The target was a MoaF-related domain-containing protein from Nocardia.

Target sequence: MKRISTLVTATAVVALNLAGCSSATAGPETTPYGGHFIAKIDNGVVFDLRFTPDGKQLTYRYLAGGHGEETVDPVIAKVGGQTYLITWFEPKTGFTVSHVENYTDHKVDLTWSYTRPDGTHALDLHTATIETAE

Starting nanobody, numbered sequentially along the chain: QVQLQESGGGLVQAGGSLRLSCAASGTIISDRAVGWYRQAPGKERELVASIFFDVIKNYADSVKGRFTISRDNAKNTVYLQMNSLKPEDTAVYYCAVSEKPYSMSASDFGYWGQGTQVTVSS

Modelled complex:
Amino acid sequence: MKRISTLVTATAVVALNLAGCSSATAGPETTPYGGHFIAKIDNGVVFDLRFTPDGKQLTYRYLAGGHGEETVDPVIAKVGGQTYLITWFEPKTGFTVSHVENYTDHKVDLTWSYTRPDGTHALDLHTATIETAE
Amino acid sequence: QVQLQESGGGLVQAGGSLRLSCAASGTIISDRAVGWYRQAPGKERELVASIFFDVIKNYADSVKGRFTISRDNAKNTVYLQMNSLKPEDTAVYYCAVSEKPYSMSASDFGYWGQGTQVTVSS
């Protein structure tokens, strides 16, 4: 009597649960697109920041340390995680502003670039806190 | 009619302090750049401090750390606190206000006061 050895290929159901684990990391992601934020600068300036859903426009409004508002055309780049580089020019004031907005740590590192009344150039470095407005 | 009235000048010994005031009428200064200029005899007028809004403040290197610009928007008035005064600070001090809201350009400083004399003796 011939014994038939059936080679059962063990299909290792290896660790397919890793794909399920990666899908479980999705919480609400904070992005600038359609975002509304309050930024509190280390010099006492407070801004209301509103981005259009397509990110083509930003309206900043002074809540403290200045007054008025302006709508500008920012450039936006994701630089990692929930961190974005956002740069715009302010036609009314002549400022160029760059923000590194870290929504995970609620931090902004920012620069103000402008021409002083004496014609010399200024580069001011600031930090801020940032929170979703509501 | 825009008018700027400087006050608070005078004679002071070296190391002393003075506070200059510039009261504006005929315009609102809260959205305008305001500067303090000085002119010593035989010298060109120089910008020593400027304020835009409440927090954008700039100083000449010769006065940085000794002078502080501020304003009271309710009184439509700008101040220059001058500490640790030196004989080299002797000059006529002028307040200037931008003709254009939101402009920091020096060419837009078109409203000027008549000046107040500051004399620092050694």

All structures and outcomes described here were predicted by computation, and none was measured experimentally.

## Variant 1: F52N

The edit F52N, in the nanobody's CDR2, ranked far lower than the starting design. F52 had rested against target T93 and F95, whereas the variant could not be placed reliably on the target. A small, polar amide was probably a poor substitute for a phenyl ring beside the hydrophobic F95.

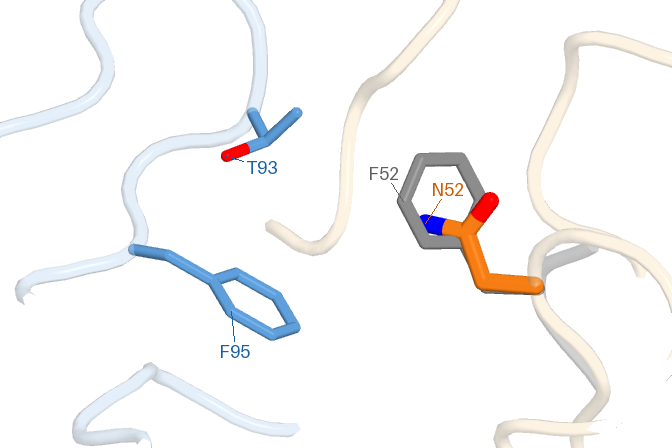
F52N beside target T93 and F95, with the old side chain in gray, the new one in orange and target residues in blue. Each close-up shows one of several predicted models, with close polar atoms joined by dashes; the discussion ignores those that don't recur across predictions.

## Variant 2: F52N and F53L

Combining F52N with F53L in CDR2 greatly reduced predicted binding. The two rings had contacted target T93, F95 and Y62, and no dependable complex emerged without them. Since F52N alone had a similar effect, the role of the leucine could not be judged.

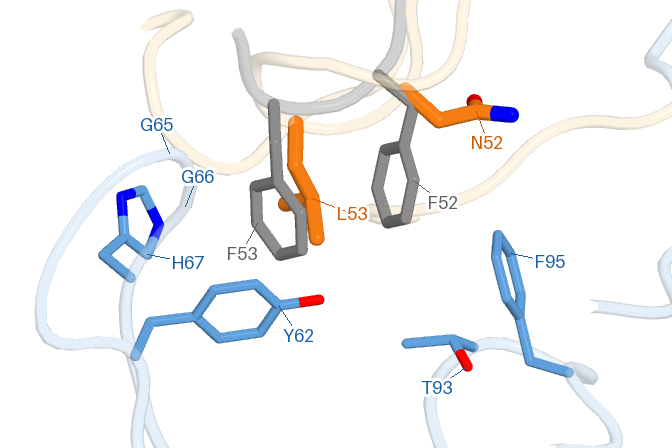
F52N and F53L overlaid on the earlier pose, near target Y62, H67, T93 and F95.

## Variant 3: D54N

Predicted affinity decreased with D54N in CDR2. The aspartate had lain against G65 in a target loop, while the position of the variant was uncertain. Asparagine keeps nearly the same shape but is neutral, suggesting that the negative charge mattered.

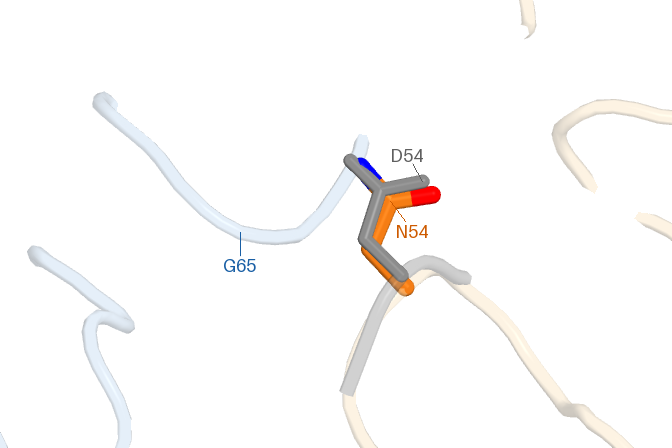
D54N next to target G65.

## Variant 4: D54G and N58D

The CDR2 edits D54G and N58D were together predicted to destabilize the complex severely. D54 had touched target G65, and N58 had hydrogen-bonded to target Y114 and R116. No reliable arrangement was found for the variant. Either the added flexibility of glycine or the loss of the amide's hydrogen-bond donor could have contributed.

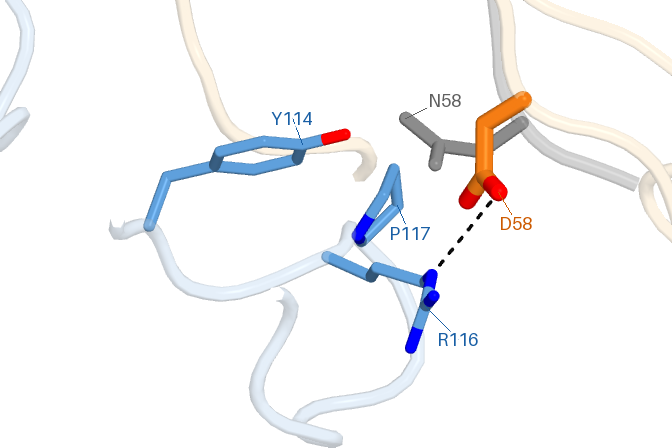
N58D near target Y114, R116 and P117.

## Variant 5: D31S and V55L

With D31S in CDR1 and V55L in CDR2, the design ranked much lower. D31 had contacted target H67, and V55 had sat against target N43 and V45. The variant's binding mode was unresolved, and the effects of removing a charge and lengthening a hydrophobic side chain could not be separated.

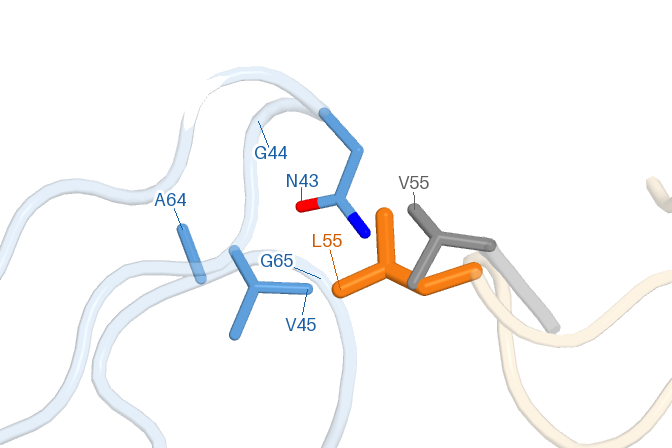
V55L superimposed on the earlier pose, near target N43, V45 and G65.

## Variant 6: N58Q

Predicted binding was reduced by N58Q. Glutamine retains the amide with which nanobody N58 had bonded to target Y114 and R116, but carries it one carbon farther out. That may have misaligned the hydrogen bonds, although the modelled complex was too uncertain to show this.

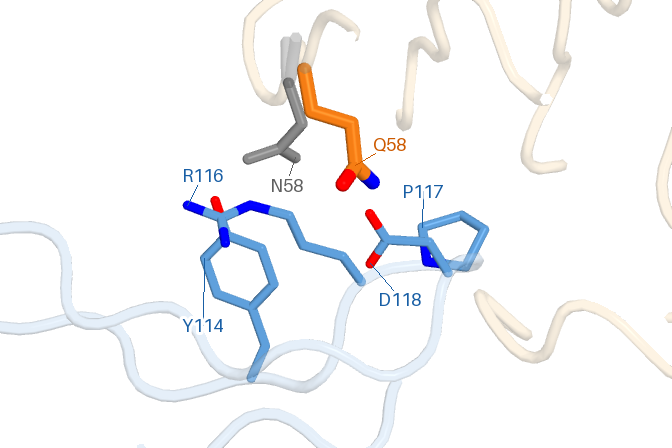
N58Q beside target Y114, R116 and D118.

## Variant 7: S50N

S50N, in CDR2, caused a large decrease in predicted affinity. The serine had only grazed target P117, and the variant had no well-defined placement. So slight a contact did not explain the loss, though there may have been too little room for a larger side chain.

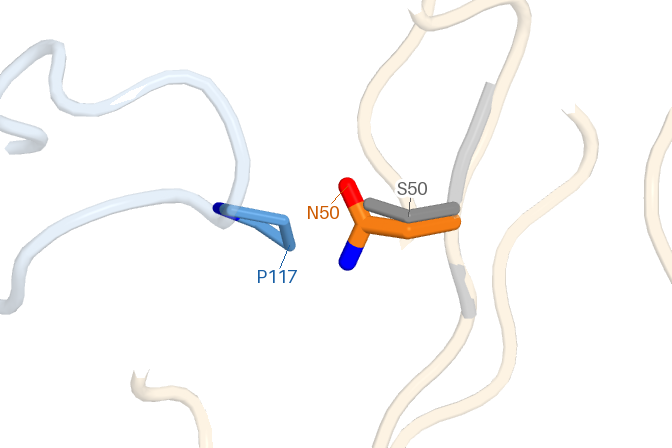
S50N near target P117.

## Variant 8: S30D

The CDR1 edit S30D ranked higher, and this variant became the best design so far. Both serine and aspartate lay against target H67, so the contacts offered no clear explanation. A carboxylate may have suited the histidine electrostatically, particularly if the ring was partly protonated.

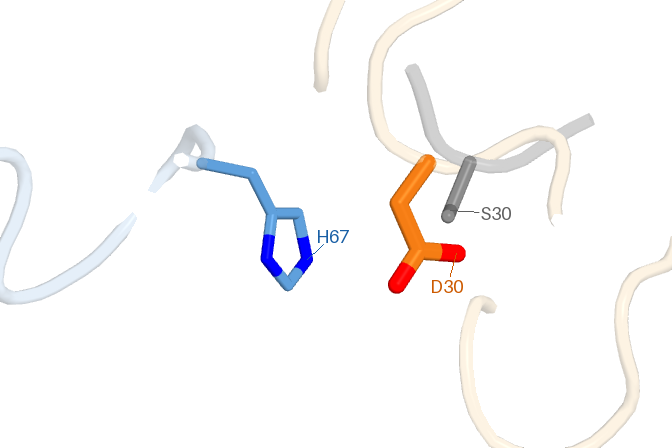
S30D next to target H67.

## Variant 9: F53H and I56F

Adding F53H and I56F in CDR2 improved predicted binding, and both were carried forward with S30D. H53 kept the phenylalanine's contacts with target Y62 and G66, and also reached H67, hydrogen-bonding to its backbone. F56 met the same target residues as the isoleucine, F95, W112 and Y114, an aromatic cluster that plausibly suited another ring.

Elsewhere, nanobody L47 gained a contact with target D118, and nanobody V55 lost one with target N43. Neither edit could be credited alone.

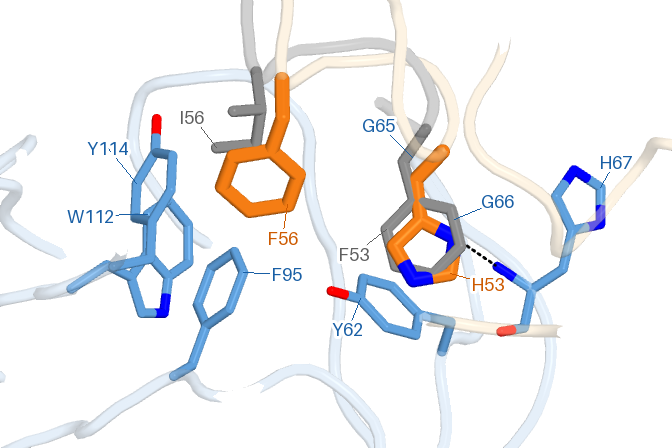
F53H and I56F among target Y62, G66, H67, F95, W112 and Y114.

## Variant 10: M104W

M104W, in CDR3, ranked lower than the best design so far. Like methionine, tryptophan touched target F95, Y114 and P117. Nanobody Y102 gained a contact with target G68 and a backbone hydrogen bond with T93, but nanobody L47 and H53 lost their packing against target D118 and H67, respectively. The rigid indole may have shifted an interface to which the flexible methionine could adapt.

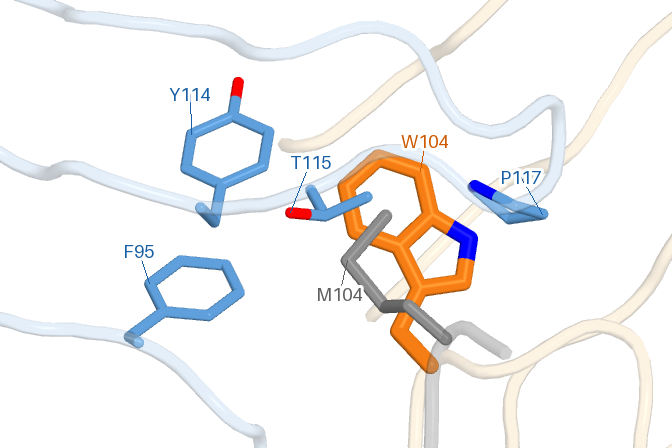
M104W against target F95, Y114 and P117.

## Variant 11: N58H

N58H was predicted to stabilize the complex and was retained in the best design so far. By this stage, nanobody N58 hydrogen-bonded only to target R116. Histidine preserved that bond and the packing against R116, and added a hydrogen bond to target D118. An imidazole can both donate and accept, which probably suited this basic and acidic pair and outweighed the lost contact between nanobody A106 and target P117.

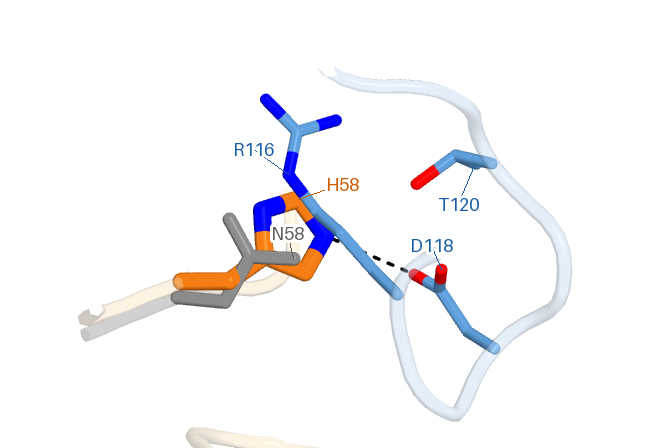
N58H beside target R116, D118 and T120.

## Variant 12: H53L

Predicted affinity fell with H53L. Leucine still touched target Y62 and G66, but lost both the packing against H67 and the hydrogen bond to its backbone. The bond from nanobody framework residue N73 to target H67 also disappeared. Hydrophobic contact alone therefore seemed less suitable here than a ring with polar atoms.

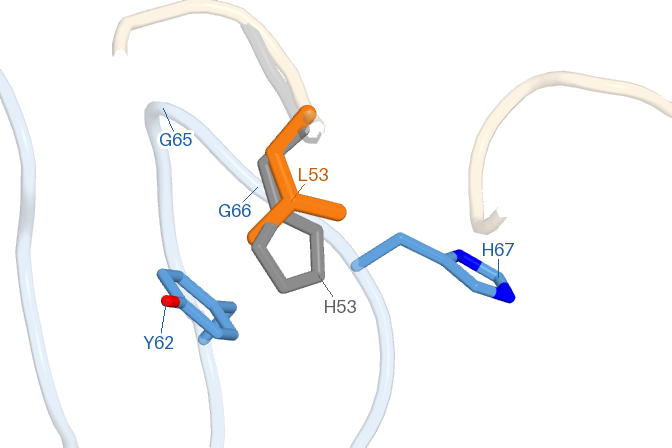
H53L near target Y62, G66 and H67.

## Variant 13: D54G and H58D

The pair D54G and H58D ranked far below the best design so far. Nanobody D54 had formed a backbone-to-backbone hydrogen bond with target G65, and H58 had bridged target R116 and D118. As in variant 4, glycine and aspartate at these positions yielded no trustworthy complex. Repulsion between nanobody D58 and target D118 was possible, but neither edit was tested alone.

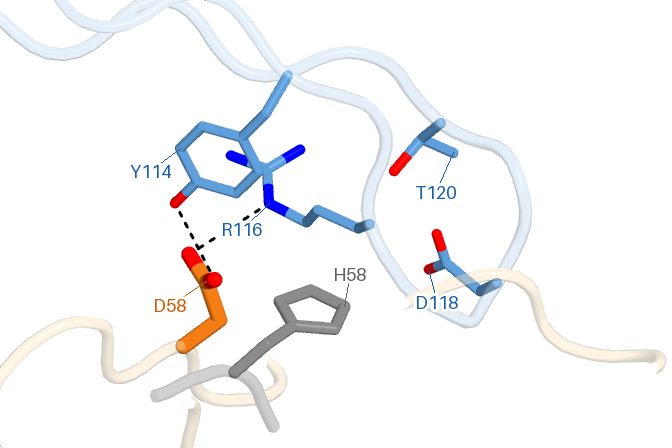
H58D near target Y114, R116 and D118.

## Variant 14: D54E

Predicted binding was essentially unchanged by D54E, and the aspartate was kept. Glutamate maintained the contact and backbone hydrogen bond with target G65 and added a bond to the backbone of G66, without evident benefit. Together with D54N, this suggested that charge mattered more than length at nanobody position 54.

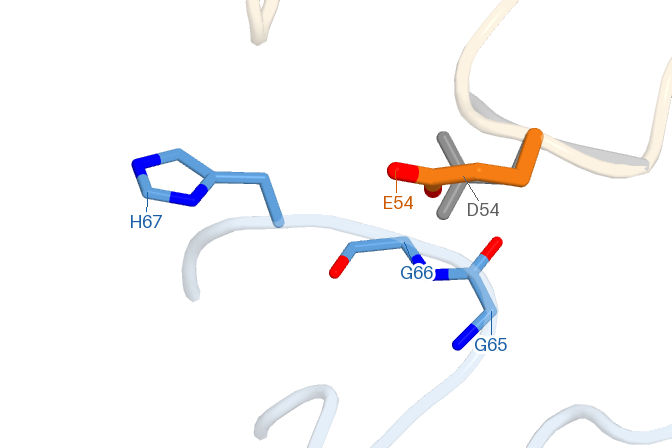
D54E alongside target G65, G66 and H67.

## Variant 15: Y102R

The CDR3 edit Y102R sharply decreased predicted affinity. Tyrosine had rested against target K92. Arginine kept that contact, touched target T93 and formed a salt bridge with E70, but it also brought a positive charge close to the lysine. That repulsion, with the loss of the ring, may have cost more than the salt bridge supplied.

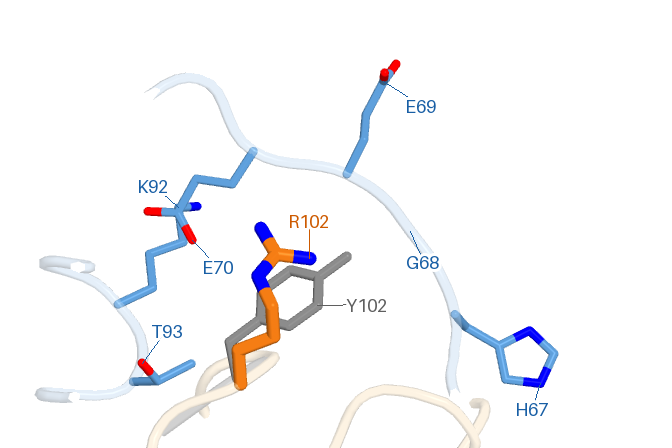
Y102R among target E70, K92 and T93.

## Variant 16: F52Y

F52Y was predicted to destabilize the complex greatly. Tyrosine touched target T93 and F95 just as phenylalanine had, so the contacts did not account for the result. Its hydroxyl may have been crowded or buried without a partner. Along with F52N, this pointed to a preference for a nonpolar ring at this nanobody position.

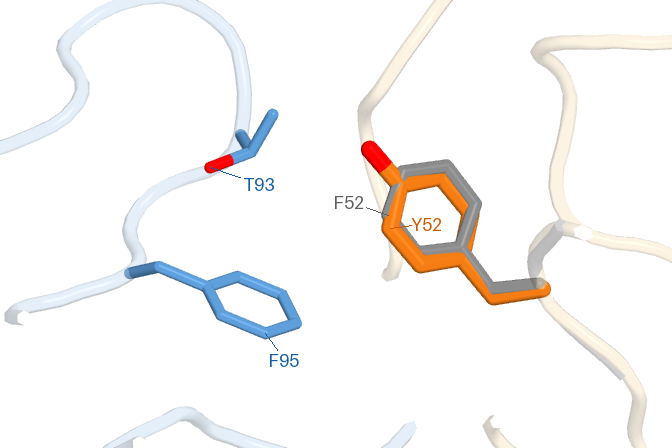
F52Y against target T93 and F95.

## Variant 17: D30G

With D30G, the design ranked lower. Nanobody D30 had lain against target H67, whereas glycine made only marginal contact. Aspartate thus outranked both serine and glycine, consistent with a favorable interaction between its carboxylate and the histidine.

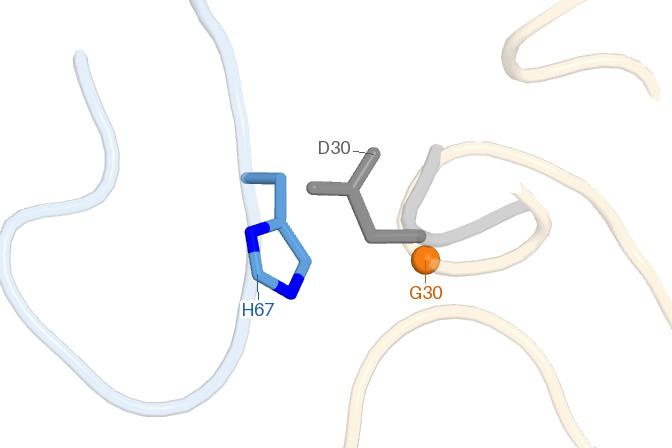
D30G near target H67.

## The best design and the target's preferences

Variant 11 was the best overall, carrying S30D, F53H, I56F and N58H. It ranked far higher than the starting nanobody, and its interface was predicted with moderate confidence.

Its sequence was: QVQLQESGGGLVQAGGSLRLSCAASGTIIDDRAVGWYRQAPGKERELVASIFHDVFKHYADSVKGRFTISRDNAKNTVYLQMNSLKPEDTAVYYCAVSEKPYSMSASDFGYWGQGTQVTVSS

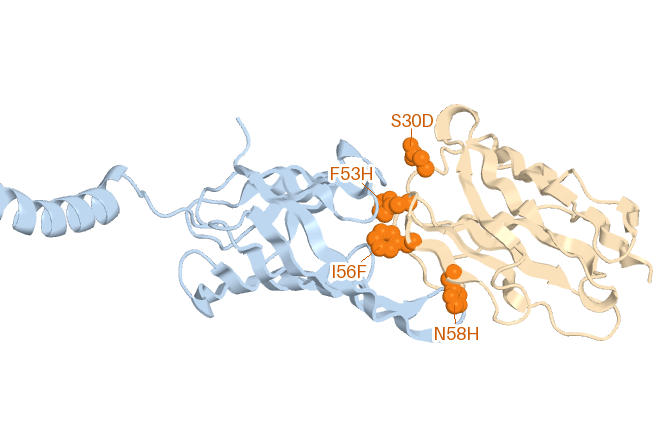
The whole final complex, with the target in pale blue, the nanobody in pale orange and side chains that differ from the start as orange spheres.

CDR2 carried most of the modelled interface, supported by CDR3. The predictions favored a hydrophobic center, with nanobody F52 against target T93 and F95, and a flexible M104 against target F95, Y114 and P117. Nanobody F56 lay in the target's F95, W112 and Y114 cluster, although its benefit was never isolated. Nanobody L47, S50 and F109 also surrounded target P117.

Along the target loop from G65 to H67, the predictions favored polar partners: aspartate at nanobody position 30, histidine at 53 and either acidic residue at 54. Histidine was also preferred at 58, where it bonded to both R116 and D118 of the target, and tyrosine at 102, beside target K92.

The predictions argued against polar groups at nanobody position 52, a positive charge near target K92, and greater bulk at nanobody positions 50 and 104. Leucine at 53, asparagine at 54, glutamine at 58 and glycine at 30 were also disfavored. An extra hydrogen bond or salt bridge did not by itself ensure better predicted binding.